The target is an antibiotic biosynthesis monooxygenase from Rhodospirillaceae, possibly one domain of the full protein, and the binder is an antibody Fv.

Target sequence: MFVAMNRFKVLADQAPAFEAIWRGREGRLGRQPGFLSFHLLRGPAAEGHVLYVSHACWRTEADFEAWAHSEAFAAAHRNGGQTRALLSEGPQFEGFTVVLTEGEDGSA

Starting heavy and light chains: VH: EVQLVESGGGLVQPGGSLRLSCAASGYTFTTGGMNWVRQAPGKGLEWVGWISLSDGKPTYAADFKRRFTFSLDTSKSTAYLQMNSLRAEDTAVYYCAKHEYLSYGGAWAIAVWGQGTLVTVSS VL: DIQLTQSPSSLSASVGDRVTITCSASQDILLFLNWYQQKPGKAPKVLIYFGDDLLSGVPSRFSGSGSGTDFTLTISSLQPEDFATYYCQQDYSYTVTFGQGTKVEIK

Every structure and every verdict on binding here is computed, not measured in an experiment. Residues are numbered sequentially along each chain.

Problem: Take heavy G106A in CDR-H3 together with light F32Y in CDR-L1. With respect to the target, is this mutant predicted to improve on the parent sequence?

Solution: No, a step backward is predicted, so the parent sequence stays. There, light Phe32 sits against target Ala68, His69 and Ala74, while heavy Gly106 makes only slight contact nearby. In the mutant, neither residue can be placed reliably. The added tyrosine hydroxyl may suit this greasy pocket poorly, but the pair leaves the cause open.

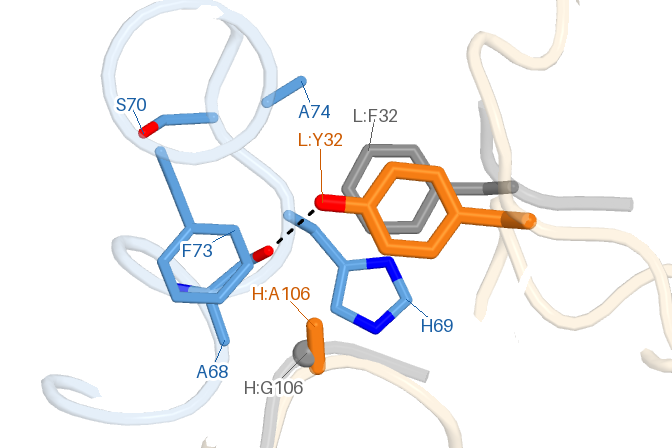
Light F32Y and heavy G106A beside target Ala68, His69 and Phe73, with old side chains gray, new ones orange and target residues blue. In every panel, a dashed line is a polar contact in that particular model; the text counts only contacts that most of the models share.

Problem: Now light F32S alone. What is the binding verdict?

Solution: Unfavorable: weaker binding is predicted, and the parent sequence stands. This edit has no partner, so the loss belongs to it. Phe32's contacts with target Ala68, His69 and Ala74 can no longer be modelled with confidence. Serine is small and polar, and probably cannot replace the aromatic ring's broad nonpolar surface.

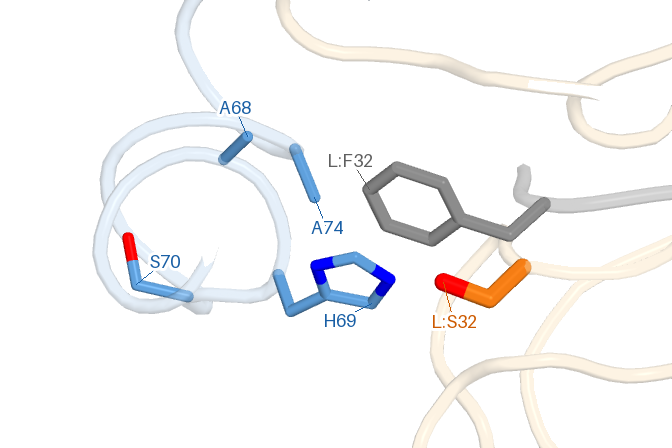
Light F32S near target Ala68, His69 and Ala74.

Problem: If heavy Y101L in CDR-H3 and light D53Y in CDR-L2 go into the binder, is the complex more or less stable?

Solution: Less stable, by prediction; the parent sequence is kept. Its heavy Tyr101 hydrogen-bonds to target Glu61 and lies against target Phe64 and Phe93, while light Asp53 forms a salt bridge with target Arg84. Neither new residue has a dependable position. Leucine cannot make the tyrosine's side-chain hydrogen bond, and uncharged tyrosine cannot replace aspartate's salt bridge, so either edit could contribute.

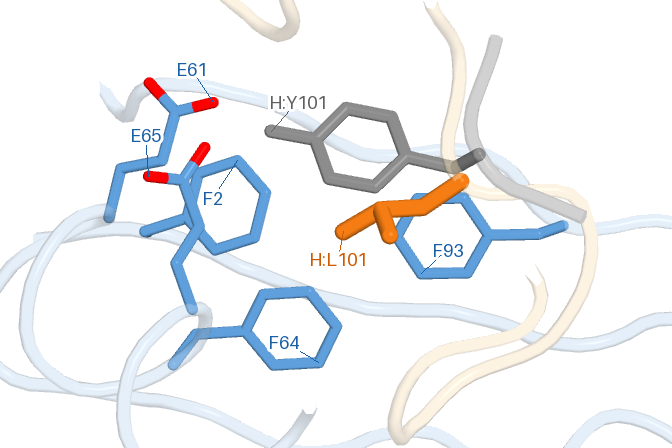
Heavy Y101L near target Glu61, Phe64 and Phe93.

Problem: Consider heavy G106S in CDR-H3 with light D91G in CDR-L3. Is the mutant predicted to improve on the parent sequence?

Solution: No, the two are predicted to be roughly equal, and the parent sequence is retained. Heavy Ser106 now rests on target Phe73, where glycine made only slight contact. Light Gly91 keeps the backbone hydrogen bond to target His69 that Asp91 made, which is reasonable because that bond does not use the side chain. Heavy Tyr101 also gains contact with target Glu65, with no visible benefit overall.

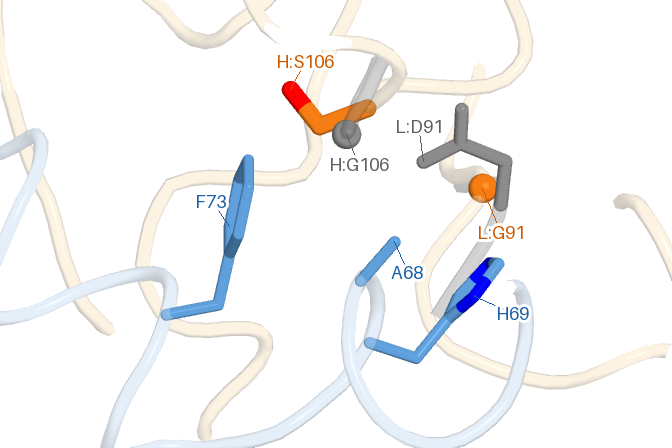
Heavy G106S and light D91G near target Ala68, His69 and Phe73.

Problem: Heavy Y101S goes in by itself. What is the verdict on binding?

Solution: Unfavorable: weaker binding is predicted, and the parent sequence remains. With only one edit, the result speaks for the position. Heavy Tyr101 joins a hydrogen bond to target Glu61 with contact on target Phe64 and Phe93, and the model finds no firm replacement for either. Serine keeps a hydroxyl but loses the ring, so polarity alone is probably not enough.

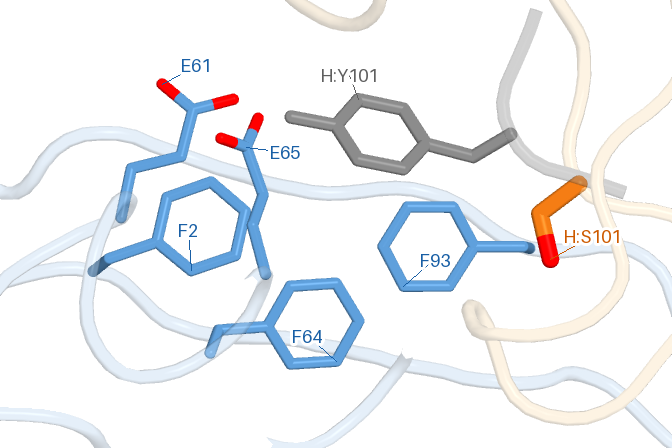
Heavy Y101S near target Glu61, Phe64 and Phe93.

Problem: Suppose heavy S54K in CDR-H2 and light F32Y enter together. Is the complex more or less stable?

Solution: Less stable, the model predicts, so the parent sequence carries on. Heavy Ser54 had a hydrogen bond to target Glu61, and light Phe32 had its contacts with target Ala68, His69 and Ala74; none is recovered with confidence. Lysine's positive charge might have been expected to suit an acidic glutamate, so charge alone does not explain the loss. The two edits cannot be separated.

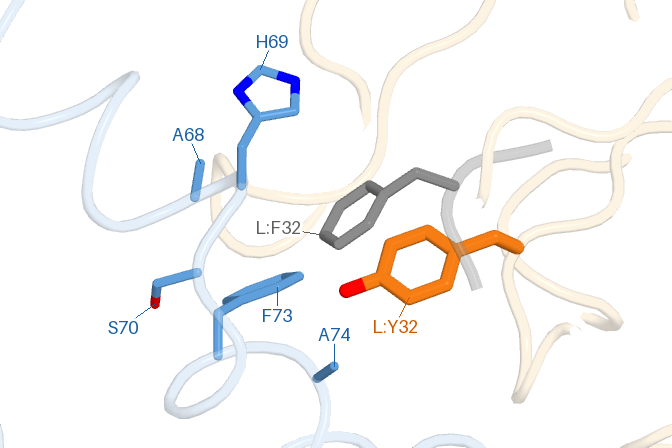
Light F32Y, one of the paired edits, near target Ala68, His69 and Ala74.

Problem: Heavy Y104F in CDR-H3 is combined with light L31Y in CDR-L1. Is an improvement predicted?

Solution: No, roughly equal is the prediction, and the parent sequence is unchanged. Heavy Phe104 still lies on target Phe8, His77 and Pro91, giving up Asn6 and Phe73 but reaching Gly80. Light Tyr31 stays against target Arg78, as Leu31 did. The hydroxyl of Tyr104 therefore seems dispensable, while the aromatic surface is preserved.

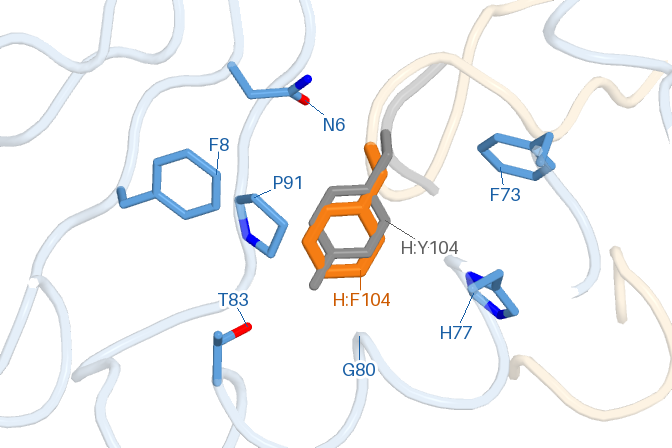
Heavy Y104F near target Phe8, His77, Gly80 and Pro91.

Problem: What is the verdict on light F32T plus light D91S?

Solution: Unfavorable: weaker binding is predicted, and the parent sequence holds. Phe32's contacts with target Ala68, His69 and Ala74 lose any reliable model, as does the backbone hydrogen bond from light residue 91 to target His69. Threonine, like serine, offers far less nonpolar surface than phenylalanine, which probably matters, although D91S may add to the damage.

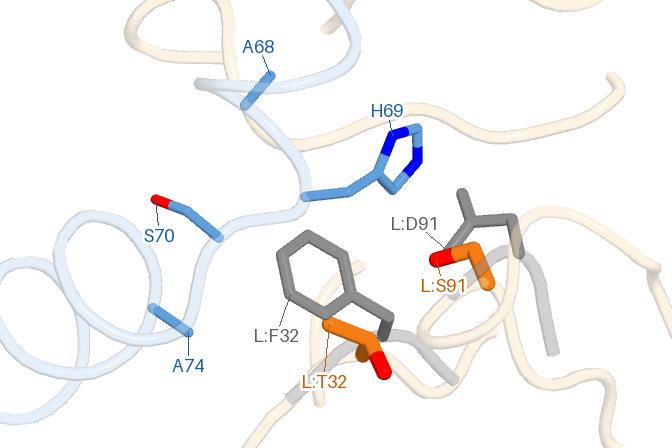
Light F32T and D91S near target Ala68, His69 and Ala74.

Problem: Two prolines arrive in the light chain, L30P in CDR-L1 and D91P in CDR-L3. Does the complex become more or less stable?

Solution: Less stable, by prediction, so the parent sequence goes forward. Light Leu30 covers target Glu71 and Ala74, and Asp91 offers a backbone hydrogen bond to target His69. Neither proline is placed with confidence. Proline's rigid ring may disturb these loops, but the paired edits do not show which one matters more.

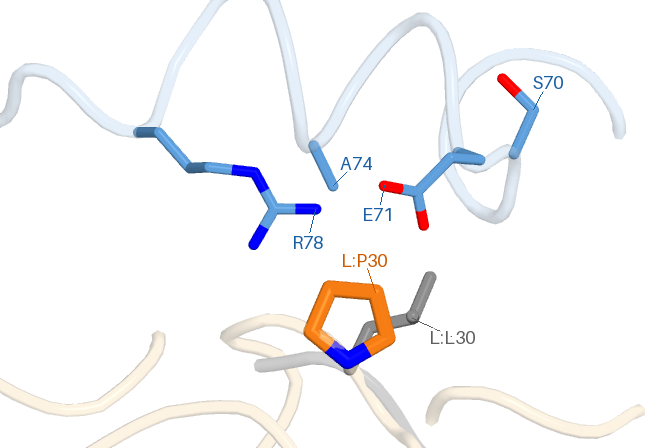
Light L30P near target Glu71 and Ala74.

Problem: Heavy S52R in CDR-H2 stands alone. Is it predicted to improve on the parent sequence?

Solution: Yes, an improvement is predicted, and Arg52 joins the parent sequence. Ser52 had no steady contact with the target. Arg52 lies against target Glu61 and Ala62 and forms a salt bridge with target Glu65. A long, positively charged side chain facing an acidic one is the likely reason.

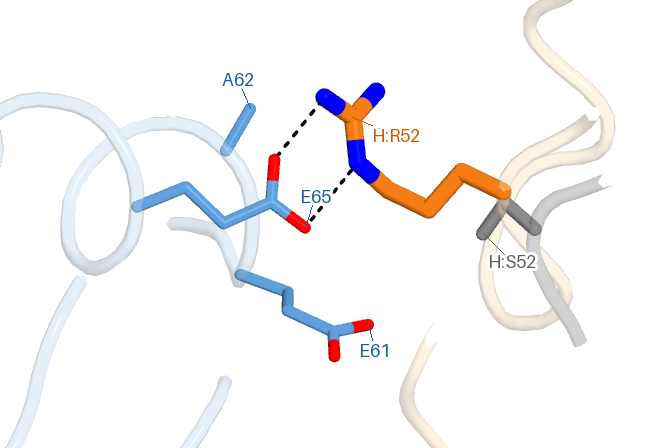
Heavy S52R near target Glu61, Ala62 and Glu65.

Problem: From that new parent sequence, heavy R52W is paired with light F32Y. What is the binding verdict?

Solution: Unfavorable: much weaker binding is predicted, and Arg52 stays. The edits put at risk both the Arg52 salt bridge with target Glu65 and the Phe32 contacts with target Ala68, His69 and Ala74, and the model offers no trustworthy substitute. Tryptophan has size but no positive charge for the glutamate. Still, F32Y is present too, so the blame is shared.

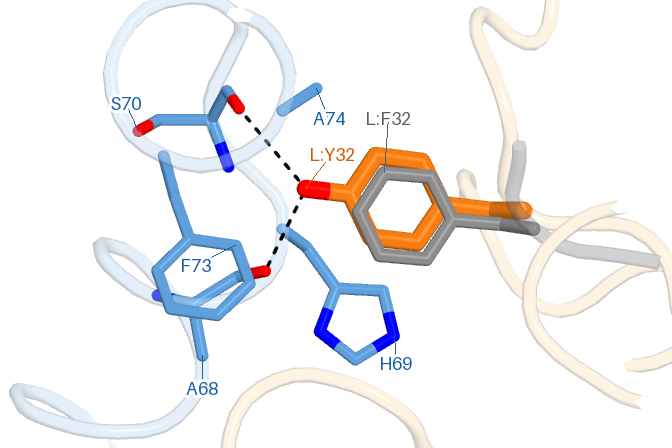
Light F32Y, one of the paired edits, near target Ala68, His69 and Ala74.

Problem: Two arginines enter, heavy G33R in CDR-H1 and light Y92R in CDR-L3. Is the complex more or less stable?

Solution: More stable, the model predicts, and both edits enter the parent sequence. Heavy Gly33 had no steady target contact; Arg33 makes a salt bridge with target Glu65. Light Tyr92 only grazed target His69; the side chain of Arg92 hydrogen-bonds to that residue's backbone. Added charge and polar reach probably help, though their shares are unknown.

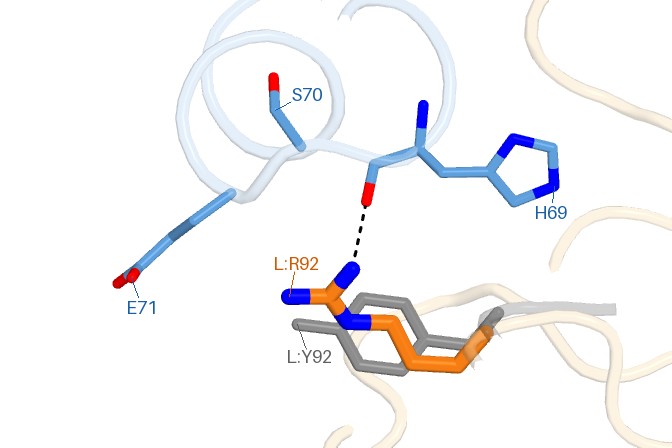
Light Y92R near target His69, Ser70 and Glu71.

Problem: Heavy W108T in CDR-H3 comes with light D53W in CDR-L2. Is this an improvement on the parent sequence?

Solution: Yes, a predicted improvement, and both edits are carried forward. Heavy Trp108 had covered target Glu65 and His69; Thr108 instead hydrogen-bonds to His69. Light Asp53 no longer had a steady contact in this parent, whereas Trp53 lies on target Gly80 and Arg84. The larger aromatic surface at light 53 may be the gain, but the pair does not prove it.

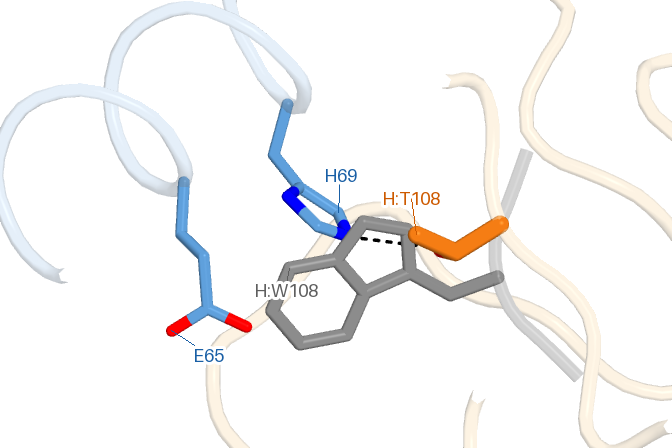
Heavy W108T near target Glu65 and His69.

Problem: What is the verdict on heavy S103M with heavy G105P, both in CDR-H3?

Solution: Unfavorable: weaker binding is predicted, and the parent sequence stays. Yet the contacts look richer: Met103 gains a backbone hydrogen bond with target Phe93, and Pro105 settles on target Phe73 and His77, where both original residues made only slight contact. These contacts do not explain the loss.

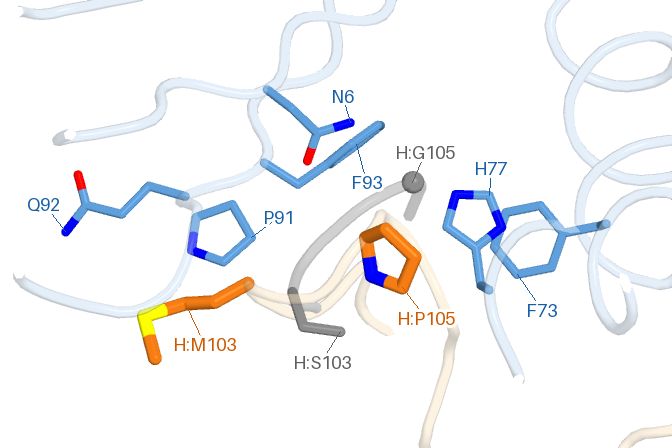
Heavy S103M and G105P near target Phe73, His77 and Phe93.

Problem: If light L31D and light D91Y go in together, is the complex more or less stable?

Solution: Less stable, by prediction, leaving the parent sequence as it was. Asp31 keeps contact with target Arg78 and adds a salt bridge, and Tyr91 preserves the backbone hydrogen bond to target His69. Elsewhere, heavy Ala107 loses target Phe73 and heavy Thr108 loses its hydrogen bond to target His69. Those losses may outweigh the new charge pair.

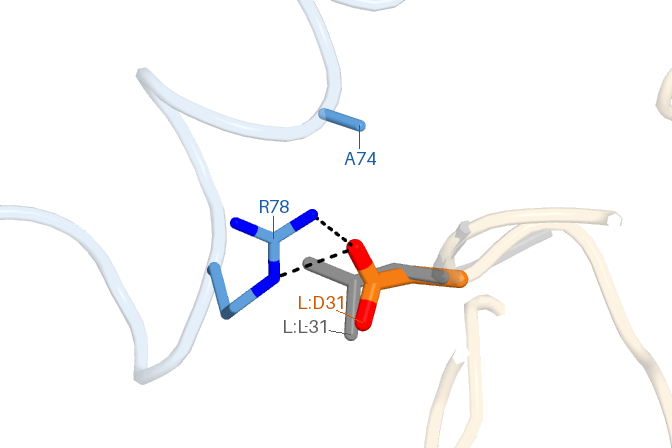
Light L31D near target Ala74 and Arg78.

Problem: Heavy T31S in CDR-H1 is joined by heavy Y104I in CDR-H3. Is the mutant predicted to be better than the parent sequence?

Solution: No, roughly equal is predicted, so the parent sequence is kept. Ser31 makes weaker contact with target Phe2 than Thr31 did, while Ile104 still rests on target His77, as Tyr104 does here. Nonpolar contact at position 104 seems to survive without the ring.

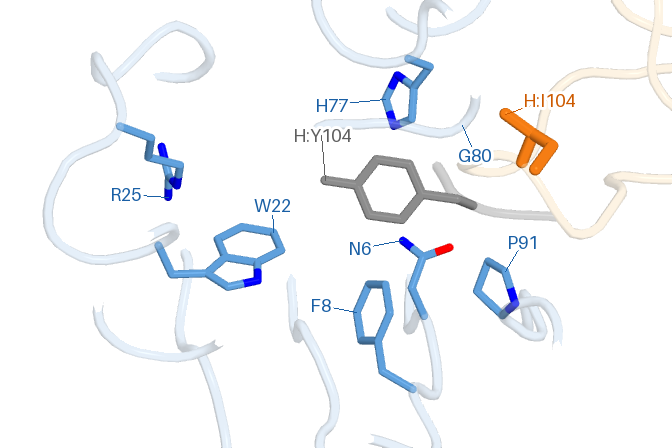
Heavy Y104I near target Phe8, His77 and Pro91.

Problem: What is the verdict on heavy G32R in CDR-H1 with light D52P in CDR-L2?

Solution: Unfavorable: weaker binding is predicted, and the parent sequence remains. Arg32 keeps the backbone hydrogen bond to target Glu61 and adds a salt bridge with target Glu65. However, heavy Thr30 loses its backbone bond to target Thr97, Thr31 leaves target Phe2, and Arg33 loses its packing on Glu65. Another arginine may simply crowd a glutamate already served by two. Light residue 52 has no steady contact either way.

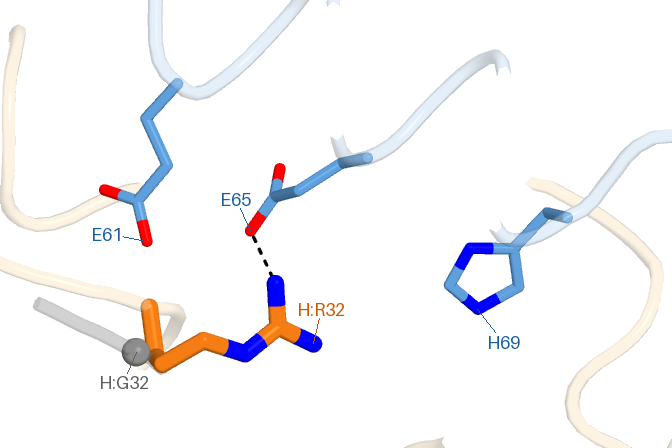
Heavy G32R near target Glu61, Glu65 and His69.

Problem: Heavy S103G and heavy Y104W, neighbors in CDR-H3, enter together. Is the complex more or less stable?

Solution: More stable, by prediction, and both edits are adopted. Gly103 gains a backbone hydrogen bond to target Asn6. Tyr104 rested on target His77; Trp104 covers Phe8, His77, Gly80 and Thr83, and its side chain hydrogen-bonds to the backbone of His77. The broader aromatic surface likely helps, though Gly103 may share the credit.

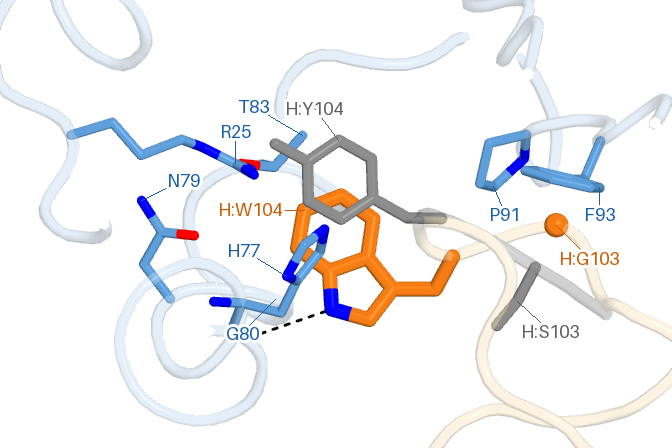
Heavy Y104W and S103G near target His77, Gly80, Thr83 and Phe93.

This last mutant is the overall best, predicted to bind far better than the starting design.

Final heavy and light chains: VH: EVQLVESGGGLVQPGGSLRLSCAASGYTFTTGRMNWVRQAPGKGLEWVGWIRLSDGKPTYAADFKRRFTFSLDTSKSTAYLQMNSLRAEDTAVYYCAKHEYLGWGGATAIAVWGQGTLVTVSS VL: DIQLTQSPSSLSASVGDRVTITCSASQDILLFLNWYQQKPGKAPKVLIYFGDWLLSGVPSRFSGSGSGTDFTLTISSLQPEDFATYYCQQDRSYTVTFGQGTKVEIK

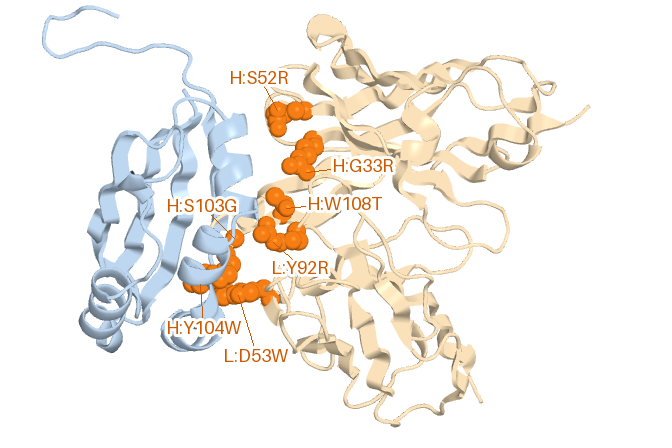
The whole final complex, with the target pale blue, the binder pale orange and the side chains that differ from the start shown as orange spheres.

So what does this target want from a binder? The predictions favor positive charge facing target Glu65: heavy Arg52 is supported on its own, heavy Arg33 only alongside light Arg92. More arginine is not automatically better, as the G32R pair shows.

They favor keeping two aromatic anchors. Light Phe32 fills the patch around target Ala68, His69 and Ala74; serine alone fails there, and tyrosine and threonine fail in company. Heavy Tyr101 needs both its ring and its hydrogen bond to target Glu61; serine alone fails, and leucine fails in a pair.

Heavy 104 tolerates phenylalanine or isoleucine, but broad tryptophan appears in the best design, together with Gly103. Light Trp53 and heavy Thr108 are likewise supported only as a pair. At light 91, the backbone hydrogen bond to target His69 matters more clearly than the side chain: glycine is tolerated, while serine, proline and tyrosine appear only in losing pairs. Finally, be wary of counting contacts: mutants that gain some can still be predicted to bind worse.